Side-chain changes at the interface of a 68-residue minibinder against an actinomycete acyl carrier protein

The binder covers a helical face of an acyl carrier protein from Actinomycetes, one of the small proteins that carry growing acyl chains between enzymes. This face is a strip of nonpolar side chains bordered by acidic residues. All the structures and binding outcomes given here are computed by a model; none is a laboratory measurement.

Target sequence: MLVSDRLRRVFIAALELEEDVEVLELRHGGHPRWDSLGHLALLVAIEDEFEVEIDSEQLISIDSFPMALKILADLGIADHAGSSKSSGVESPPL

Starting minibinder sequence: SREELIRRLVEAGIETLRELGDPNWIYFEEKARENIREAFEEWVGYMGMNYPDILKEIYKRVKREMQQ

Folding the sequences together gives this model.
């Protein structure tokens, strides 16, 4: 299962969202479920799902679903480590 | 409810600080009487800086207790 699929399920469960939510539109402090409590819930759920430790600076920087993906990648949680990402291609394909 | 979760987290957090011998439990107790939501936000920040593993454990415990 893709990291993004796992993370989407984590967001829905931790923030108690409907299944059809558009996770790309969620913002910390913007969505009513993603307040200080939601932020803590999300931290705990991400750490449990991916078996990582997120420090205070990383937690503050997670203000959106794409940023959460980036932090996971920085921690070594990625679907295809060097498999098909930008290897040998310098154009903006995606 | 989310408000009940916040209240329980602050209460557990104050008790835990007291057990740790951290005198800030007194400050947070007073703050919680004034504004529970502000007490929660300040407490999370304090715990995140000083006792991050304990903060996570308190959250997990309270969540389990409320789901029973």
């Amino acid at each position: 299962m893709l990291v993004s699929d796992r993370l989407r399920r984590v967001f829905i469960a931790a923030l108690e969202l409907e299944e059809d939510v558009e996770v790309l539109e969620l913002r910390h402090g913007g969505h009513p479920r993603w307040d200080s409590l939601g932020h803590l819930a999300l931290l705990v759920a991400i750490e449990d799902e991916f078996e990582v430790e997120i420090d205070s600076e990383q937690l503050i920087s997670i203000d959106s679903f794409p940023m959460a993906l980036k932090i996971l990648a920085d921690l070594g949680i990625a679907d295809h480590a060097g498999s098909s990402k930008s290897s040998g291609v310098e154009s903006p394909p995606l | 409810s989310r408000e009940e979760l916040i209240r329980r987290l602050v209460e557990a957090g104050i008790e835990t600080l007291r057990e740790l011998g951290d005198p800030n439990w007194i400050y947070f107790e007073e703050k919680a009487r004034e504004n529970i939501r502000e007490a929660f936000e300040e407490w999370v920040g304090y715990m995140g800086m000083n006792y991050p593993d304990i903060l996570k454990e308190i959250y997990k415990r309270v969540k389990r207790e409320m789901q029973q």

On the target, L37, L40, A41, L43 and V44 form the nonpolar strip, with S36 beside it, D35 at one end and E47 along the edge. A second patch holds I54, D55, S56, L59 and I60. The starting binder uses three of its helices. From helix 1, R2 forms a salt bridge with the target's D35 and, with L5 and I6, packs against L37. From helix 3, R37 also pairs with D35, F40 packs against S36 and L37, and E41 hydrogen-bonds to S36. From helix 4, L55 packs on L40, Y59 on L40, A41 and V44, and K60 on V44, while K56 packs on L43 and E47 and forms a salt bridge with E47. Each mutant below is compared with the incumbent, the best design so far.

The first mutant carries R2T, at the start of the binder's helix 1, and is predicted to weaken binding; the incumbent stays. R2 pairs with the target's D35 and packs on L37, whereas T2 only grazes L37. A likely reason is that threonine is short and uncharged, so it cannot answer the acid.

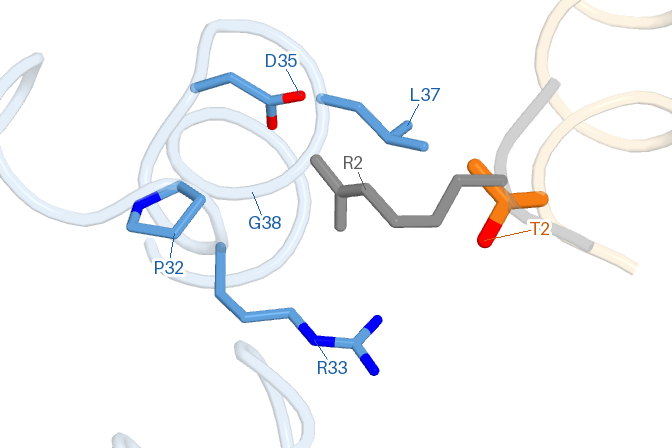
R2T, with the old side chain in gray, the new one in orange and the target's residues, among them R33, D35 and L37, in blue. Throughout, dashed lines are the polar contacts of just the one model drawn; the text goes by what most predictions agree on, which may be fewer bonds.

The next mutant combines K56N and Y59H, both in helix 4. Predicted affinity falls sharply, and neither change is kept. In the incumbent, K56 packs on the target's L43 and E47 and pairs with E47, while Y59 covers L40, A41 and V44. The model no longer places the mutant with confidence, so its new contacts cannot be read. Losing a positive charge and a large aromatic ring may both matter, but the pair does not separate them.

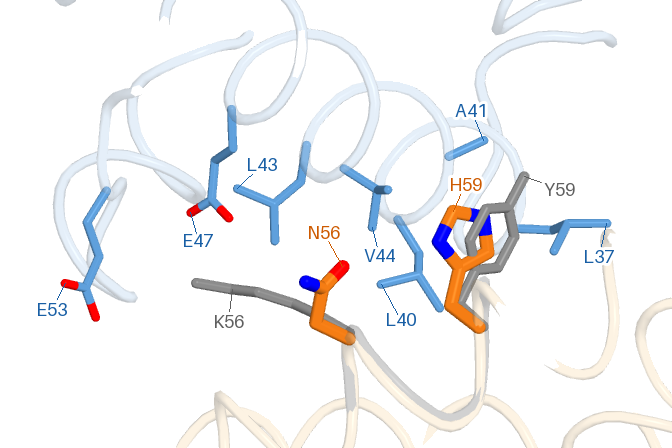
Y59H and K56N laid onto the earlier design's pose, with the target's L40, A41, L43, V44 and E47.

K60Y changes a lysine late in helix 4, and the predicted effect is negative, so K60 is retained. The lysine packs on the target's V44; the tyrosine gives that up and hydrogen-bonds to D48 instead. The new bond does not make up the difference, perhaps because tyrosine brings no positive charge to this acidic edge.

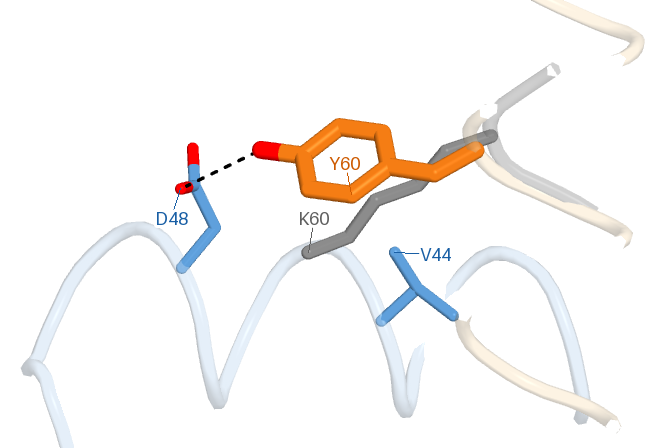
K60Y, with the target's V44 and D48.

R2F returns to the start of helix 1. It is predicted to weaken binding by a large margin, and the incumbent is unchanged. The salt bridge to the target's D35 and the packing on L37 give way to a mutant whose placement the model cannot settle. Phenylalanine has size but no charge, which probably leaves D35 without a partner.

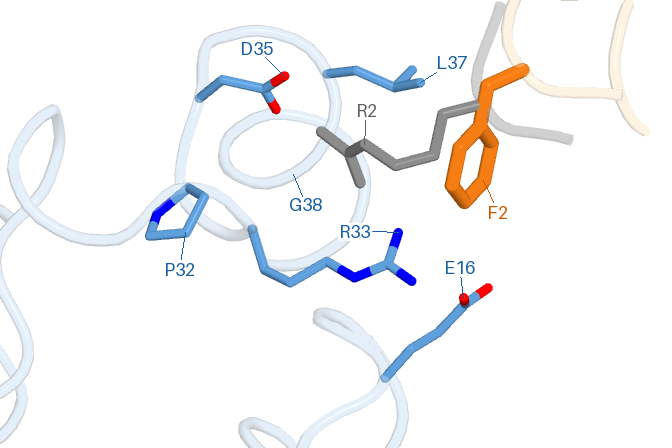
R2F, with the target's R33, D35 and L37.

K56D reverses the charge at position 56 in helix 4, and predicted affinity drops steeply; K56 remains. The lysine's packing on the target's L43 and its salt bridge with E47 have no readable replacement, since the predicted pose is uncertain. Aspartate would set a negative charge near the negative E47, a plausible source of repulsion.

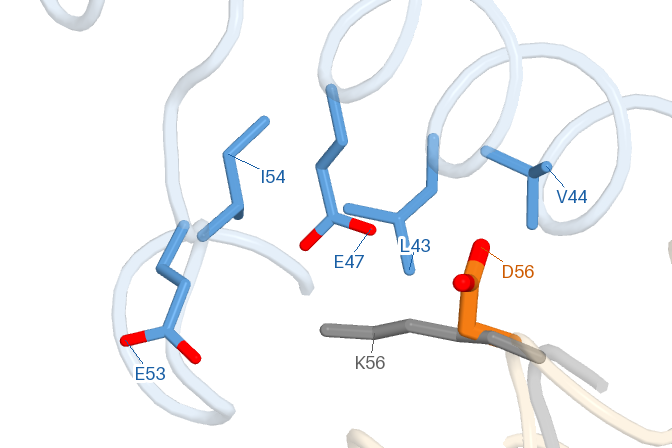
K56D, with the target's L43, V44, E47 and I54.

The next mutant joins F40L and E41D, neighbors in helix 3. It is predicted to weaken binding, and neither change is adopted. F40 packs on the target's S36 and L37, while L40 reaches only L37. D41 keeps the hydrogen bond to S36 that E41 makes, and also packs on that serine. The smaller, non-aromatic leucine may cost contact area, though the two changes are not tested apart.

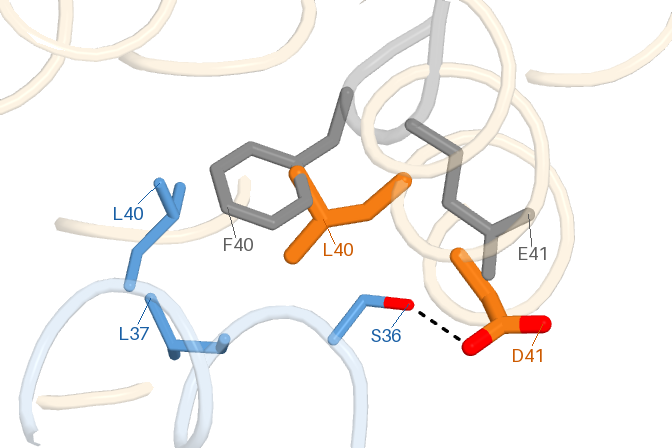
F40L and E41D, with the target's S36, L37 and L40.

F40L appears again, now with D53N in helix 4, and the predicted effect is negative; the incumbent holds. L40 again loses the packing on the target's S36 and keeps that on L37. Position 53 has no steady target contact before or after. Elsewhere, E41 hydrogen-bonds to the backbone of S36 and Y59 packs on L37, yet these gains do not offset the loss. The reduced packing at position 40 is a possible cause, not an isolated one.

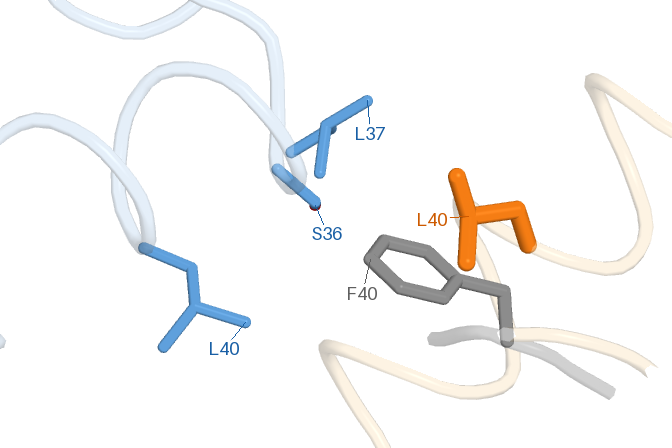
F40L, with the target's S36, L37 and L40.

E41S and M49F, both in helix 3, come together in the following mutant. It is predicted to strengthen binding and becomes the new incumbent. S41 preserves the hydrogen bond to the target's S36 that E41 makes. M49 has no steady contact, and F49 touches S56 only lightly. The contacts explain little of the gain, and neither change can be credited alone.

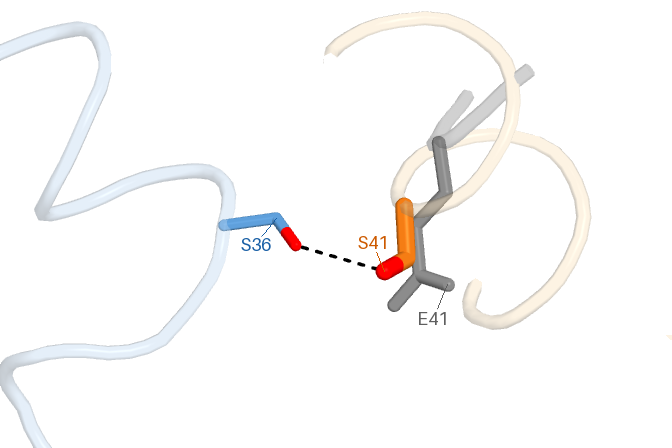
E41S, with the target's S36.

V44K places a lysine in the middle of helix 3, and predicted affinity falls by a wide margin; V44 stays. The binder's V44 makes only light contact with the target's S36 and L40, and the mutant has no dependable pose. A charged side chain probably sits poorly beside the nonpolar L40, although so small a contact does not account for so large a loss.

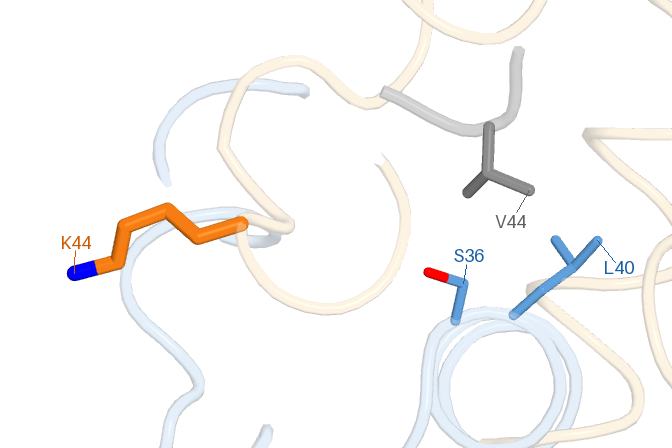
V44K laid onto the earlier design's pose, with the target's S36 and L40.

L5K in helix 1 is paired with K56N in helix 4. The mutant is predicted to bind far more weakly, and both changes are dropped. L5 packs on the target's L37; K56 packs on L43, V44 and E47, pairs with E47 and hydrogen-bonds to the backbone of I54. No confident arrangement replaces these contacts. The mutant puts a charge where a nonpolar chain sat and removes one facing an acid, but the share of each is unknown.

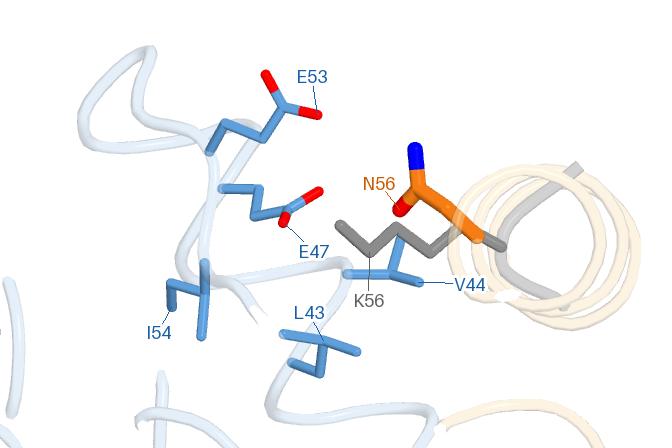
K56N laid onto the earlier design's pose, with the target's L43, V44, E47 and I54.

F40S, in helix 3, makes predicted affinity fall heavily, and the incumbent keeps its phenylalanine. The packing on the target's S36 and L37 disappears, and S40 finds no steady contact. The hydrogen bond from S41 to S36 is lost as well, while K60 moves its salt bridge from D48 to E47. Serine is probably too small and polar to cover L37.

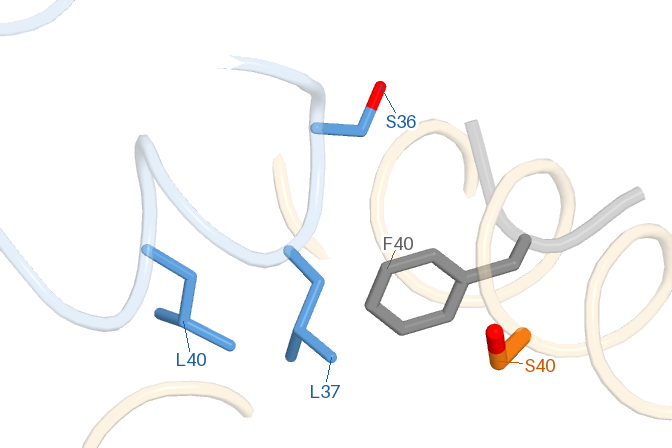
F40S, with the target's S36, L37 and L40.

Y59R, in helix 4, is predicted to weaken binding severely, so Y59 is kept. The tyrosine packs on the target's L40, A41 and V44, and the model finds no reliable pose with arginine there. A likely reason is that a charged chain is a poor substitute for an aromatic ring over a nonpolar surface.

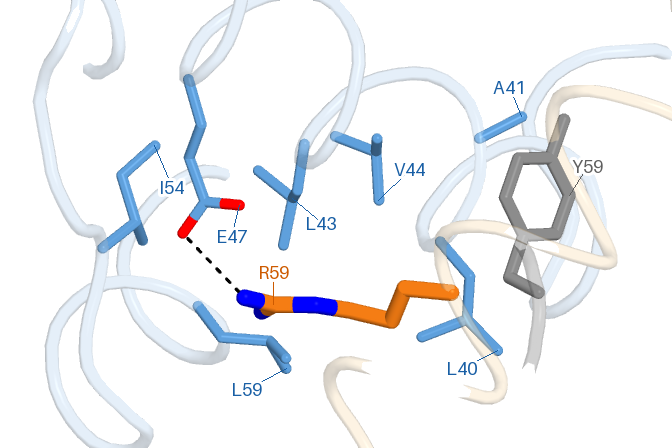
Y59R, with the target's L40, A41, L43 and V44.

L55K, also in helix 4, has a negative predicted effect, and the leucine stays. Both L55 and K55 pack on the target's L40, so the listed contacts do not explain the loss. The lysine's charge beside a nonpolar leucine is one possible cost.

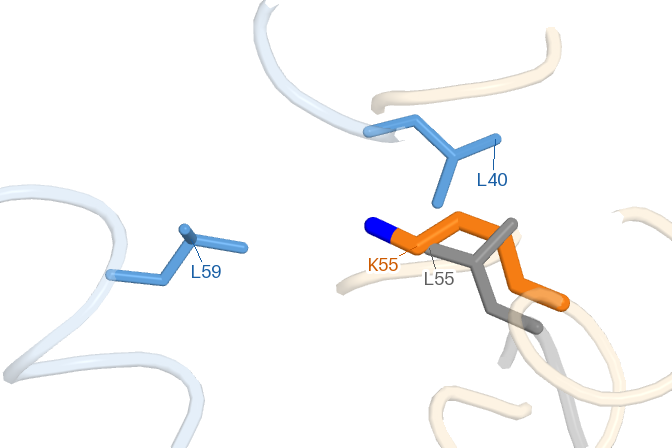
L55K, with the target's L40 and L59.

G48V, toward the end of helix 3, is predicted to strengthen binding, and the incumbent now carries it. The hydrogen bond from the binder's backbone at this position to the target's S56 survives, and V48 adds packing on S56 and L59. F49 now packs on S56 and I60 too. The gain probably comes from giving this patch a nonpolar side chain where glycine has none.

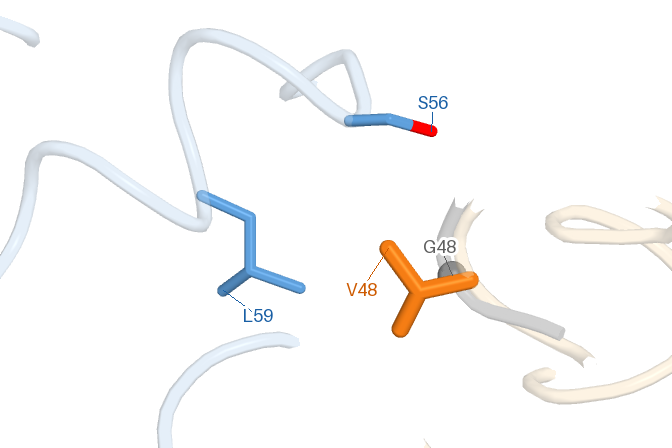
G48V, with the target's S56 and L59.

L55R tries the other long basic residue at position 55, and predicted affinity falls drastically; L55 remains. The packing on the target's L40 is replaced by a pose the model cannot fix. As with lysine, charge against a nonpolar neighbor is the simplest explanation.

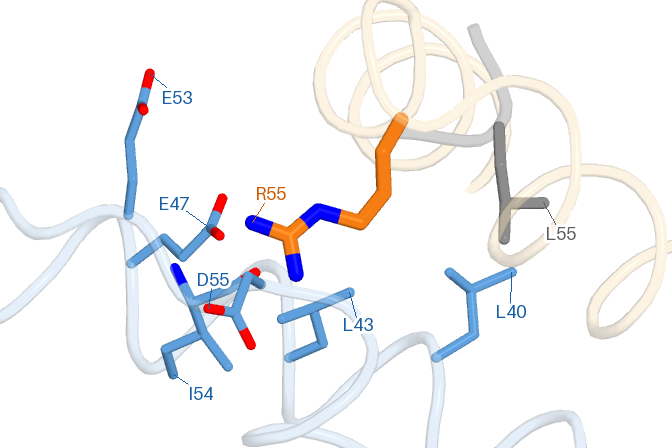
L55R laid onto the earlier design's pose, with the target's L40, L43, E47 and I54.

P52I, near the start of helix 4, raises predicted affinity and is carried forward in a new incumbent. P52 just brushes the target's S56, while I52 packs on L43, D55 and S56. V48 gains packing on I60 and K56 a hydrogen bond to the backbone of I54, though F49 loses its packing on S56. Isoleucine's larger nonpolar side chain likely fills this area better.

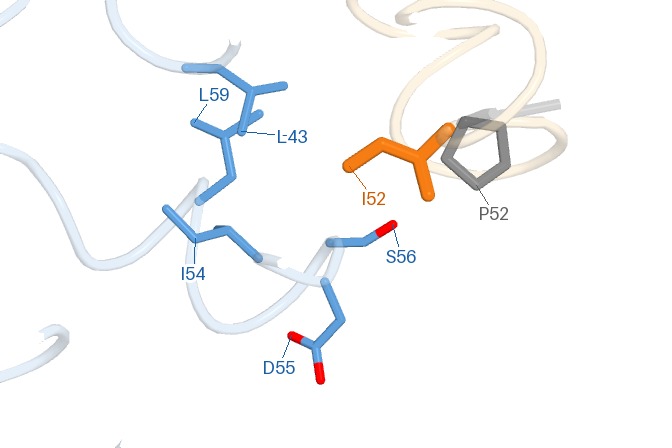
P52I, with the target's L43, I54, D55, S56 and L59.

R2K in helix 1 and F40N in helix 3 are made together, and the mutant is predicted to weaken binding greatly; the incumbent is unaltered. K2 keeps the salt bridge with the target's D35 and the packing on L37, though R2's closeness to the like-charged R33 is no longer listed. N40 has no steady contact, whereas F40 packs on S36 and L37. The contacts point toward position 40, where asparagine is polar and small, but the pair leaves this unproven.

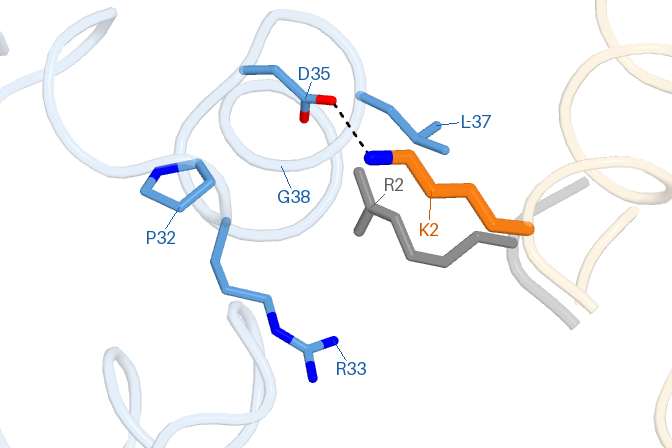
R2K, with the target's R33, D35 and L37.

I52V, in helix 4, lowers predicted affinity, so I52 stays in place. The isoleucine's packing on the target's L43, D55 and S56 shrinks to light touches on S56 and L59. Valine is also nonpolar but smaller, which suggests that size counts here.

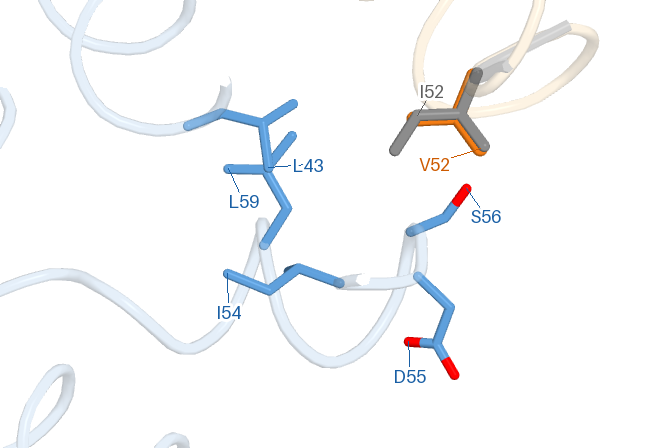
I52V, with the target's L43, D55, S56 and L59.

F40L and V48H, both in helix 3, are combined in the next mutant, and the predicted effect is strongly negative; neither is accepted. L40 keeps the packing on the target's L37 but not on S36. H48 retains the backbone hydrogen bond to S56 and the packing on S56, L59 and I60, and its side chain adds a hydrogen bond to the backbone of S56. The contacts do not explain so large a fall; the polarity of histidine in a nonpolar patch may contribute.

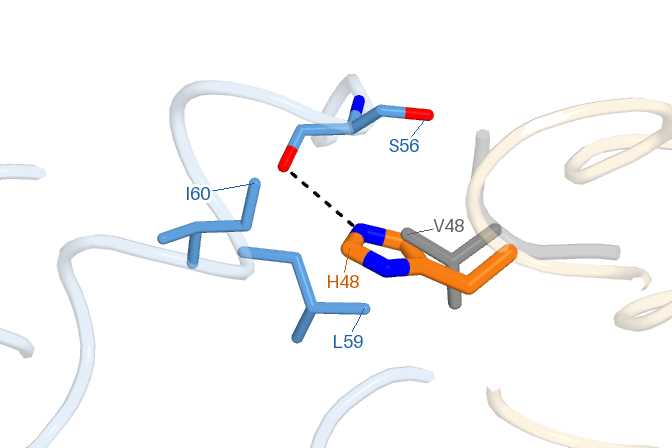
V48H, with the target's S56, L59 and I60.

The best design is therefore the incumbent carrying E41S, G48V, M49F and P52I, and its predicted affinity is far above that of the starting binder, with a confidently predicted interface.

Final minibinder sequence: SREELIRRLVEAGIETLRELGDPNWIYFEEKARENIREAFSEWVGYMVFNYIDILKEIYKRVKREMQQ

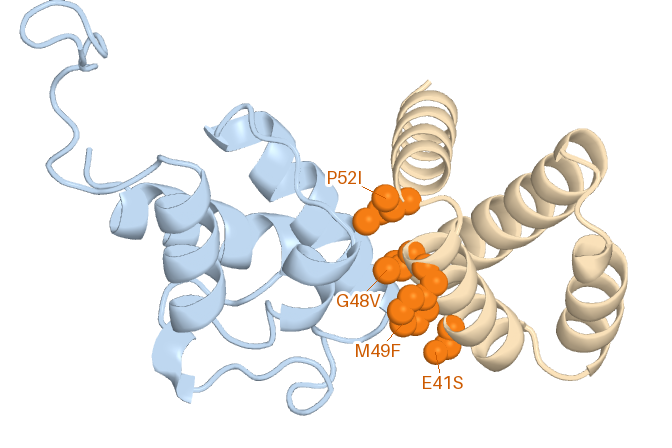
The whole final complex, with the target in pale blue, the binder in pale orange and the side chains that differ from the start as orange spheres.

Overall, the predictions favor a binder that covers this target's nonpolar strip with nonpolar and aromatic side chains and meets its acidic border with positive charge. Position 40 favors phenylalanine against L37 and S36: serine alone fares far worse, and leucine and asparagine appear only in weaker pairs. Position 59 favors tyrosine over L40, A41 and V44, and position 55 favors leucine on L40, where both lysine and arginine lose. Lysine is also best avoided at position 44, and probably at position 5, where it is tried only alongside another change.

At the acidic border, position 2 favors a basic residue facing D35. Threonine and phenylalanine both lose there, while lysine keeps the contacts but is never tested alone. Position 56 favors lysine facing E47, since aspartate is strongly disfavored and asparagine appears only in losing pairs. Position 60 favors lysine over tyrosine.

Around S56, L59 and I60, the predictions favor filling space with nonpolar side chains: valine over glycine at position 48, and isoleucine over proline or valine at position 52. Histidine at position 48 remains doubtful, because it is tested only with F40L. Serine at 41 and phenylalanine at 49 are favored as a pair, with their separate shares unresolved.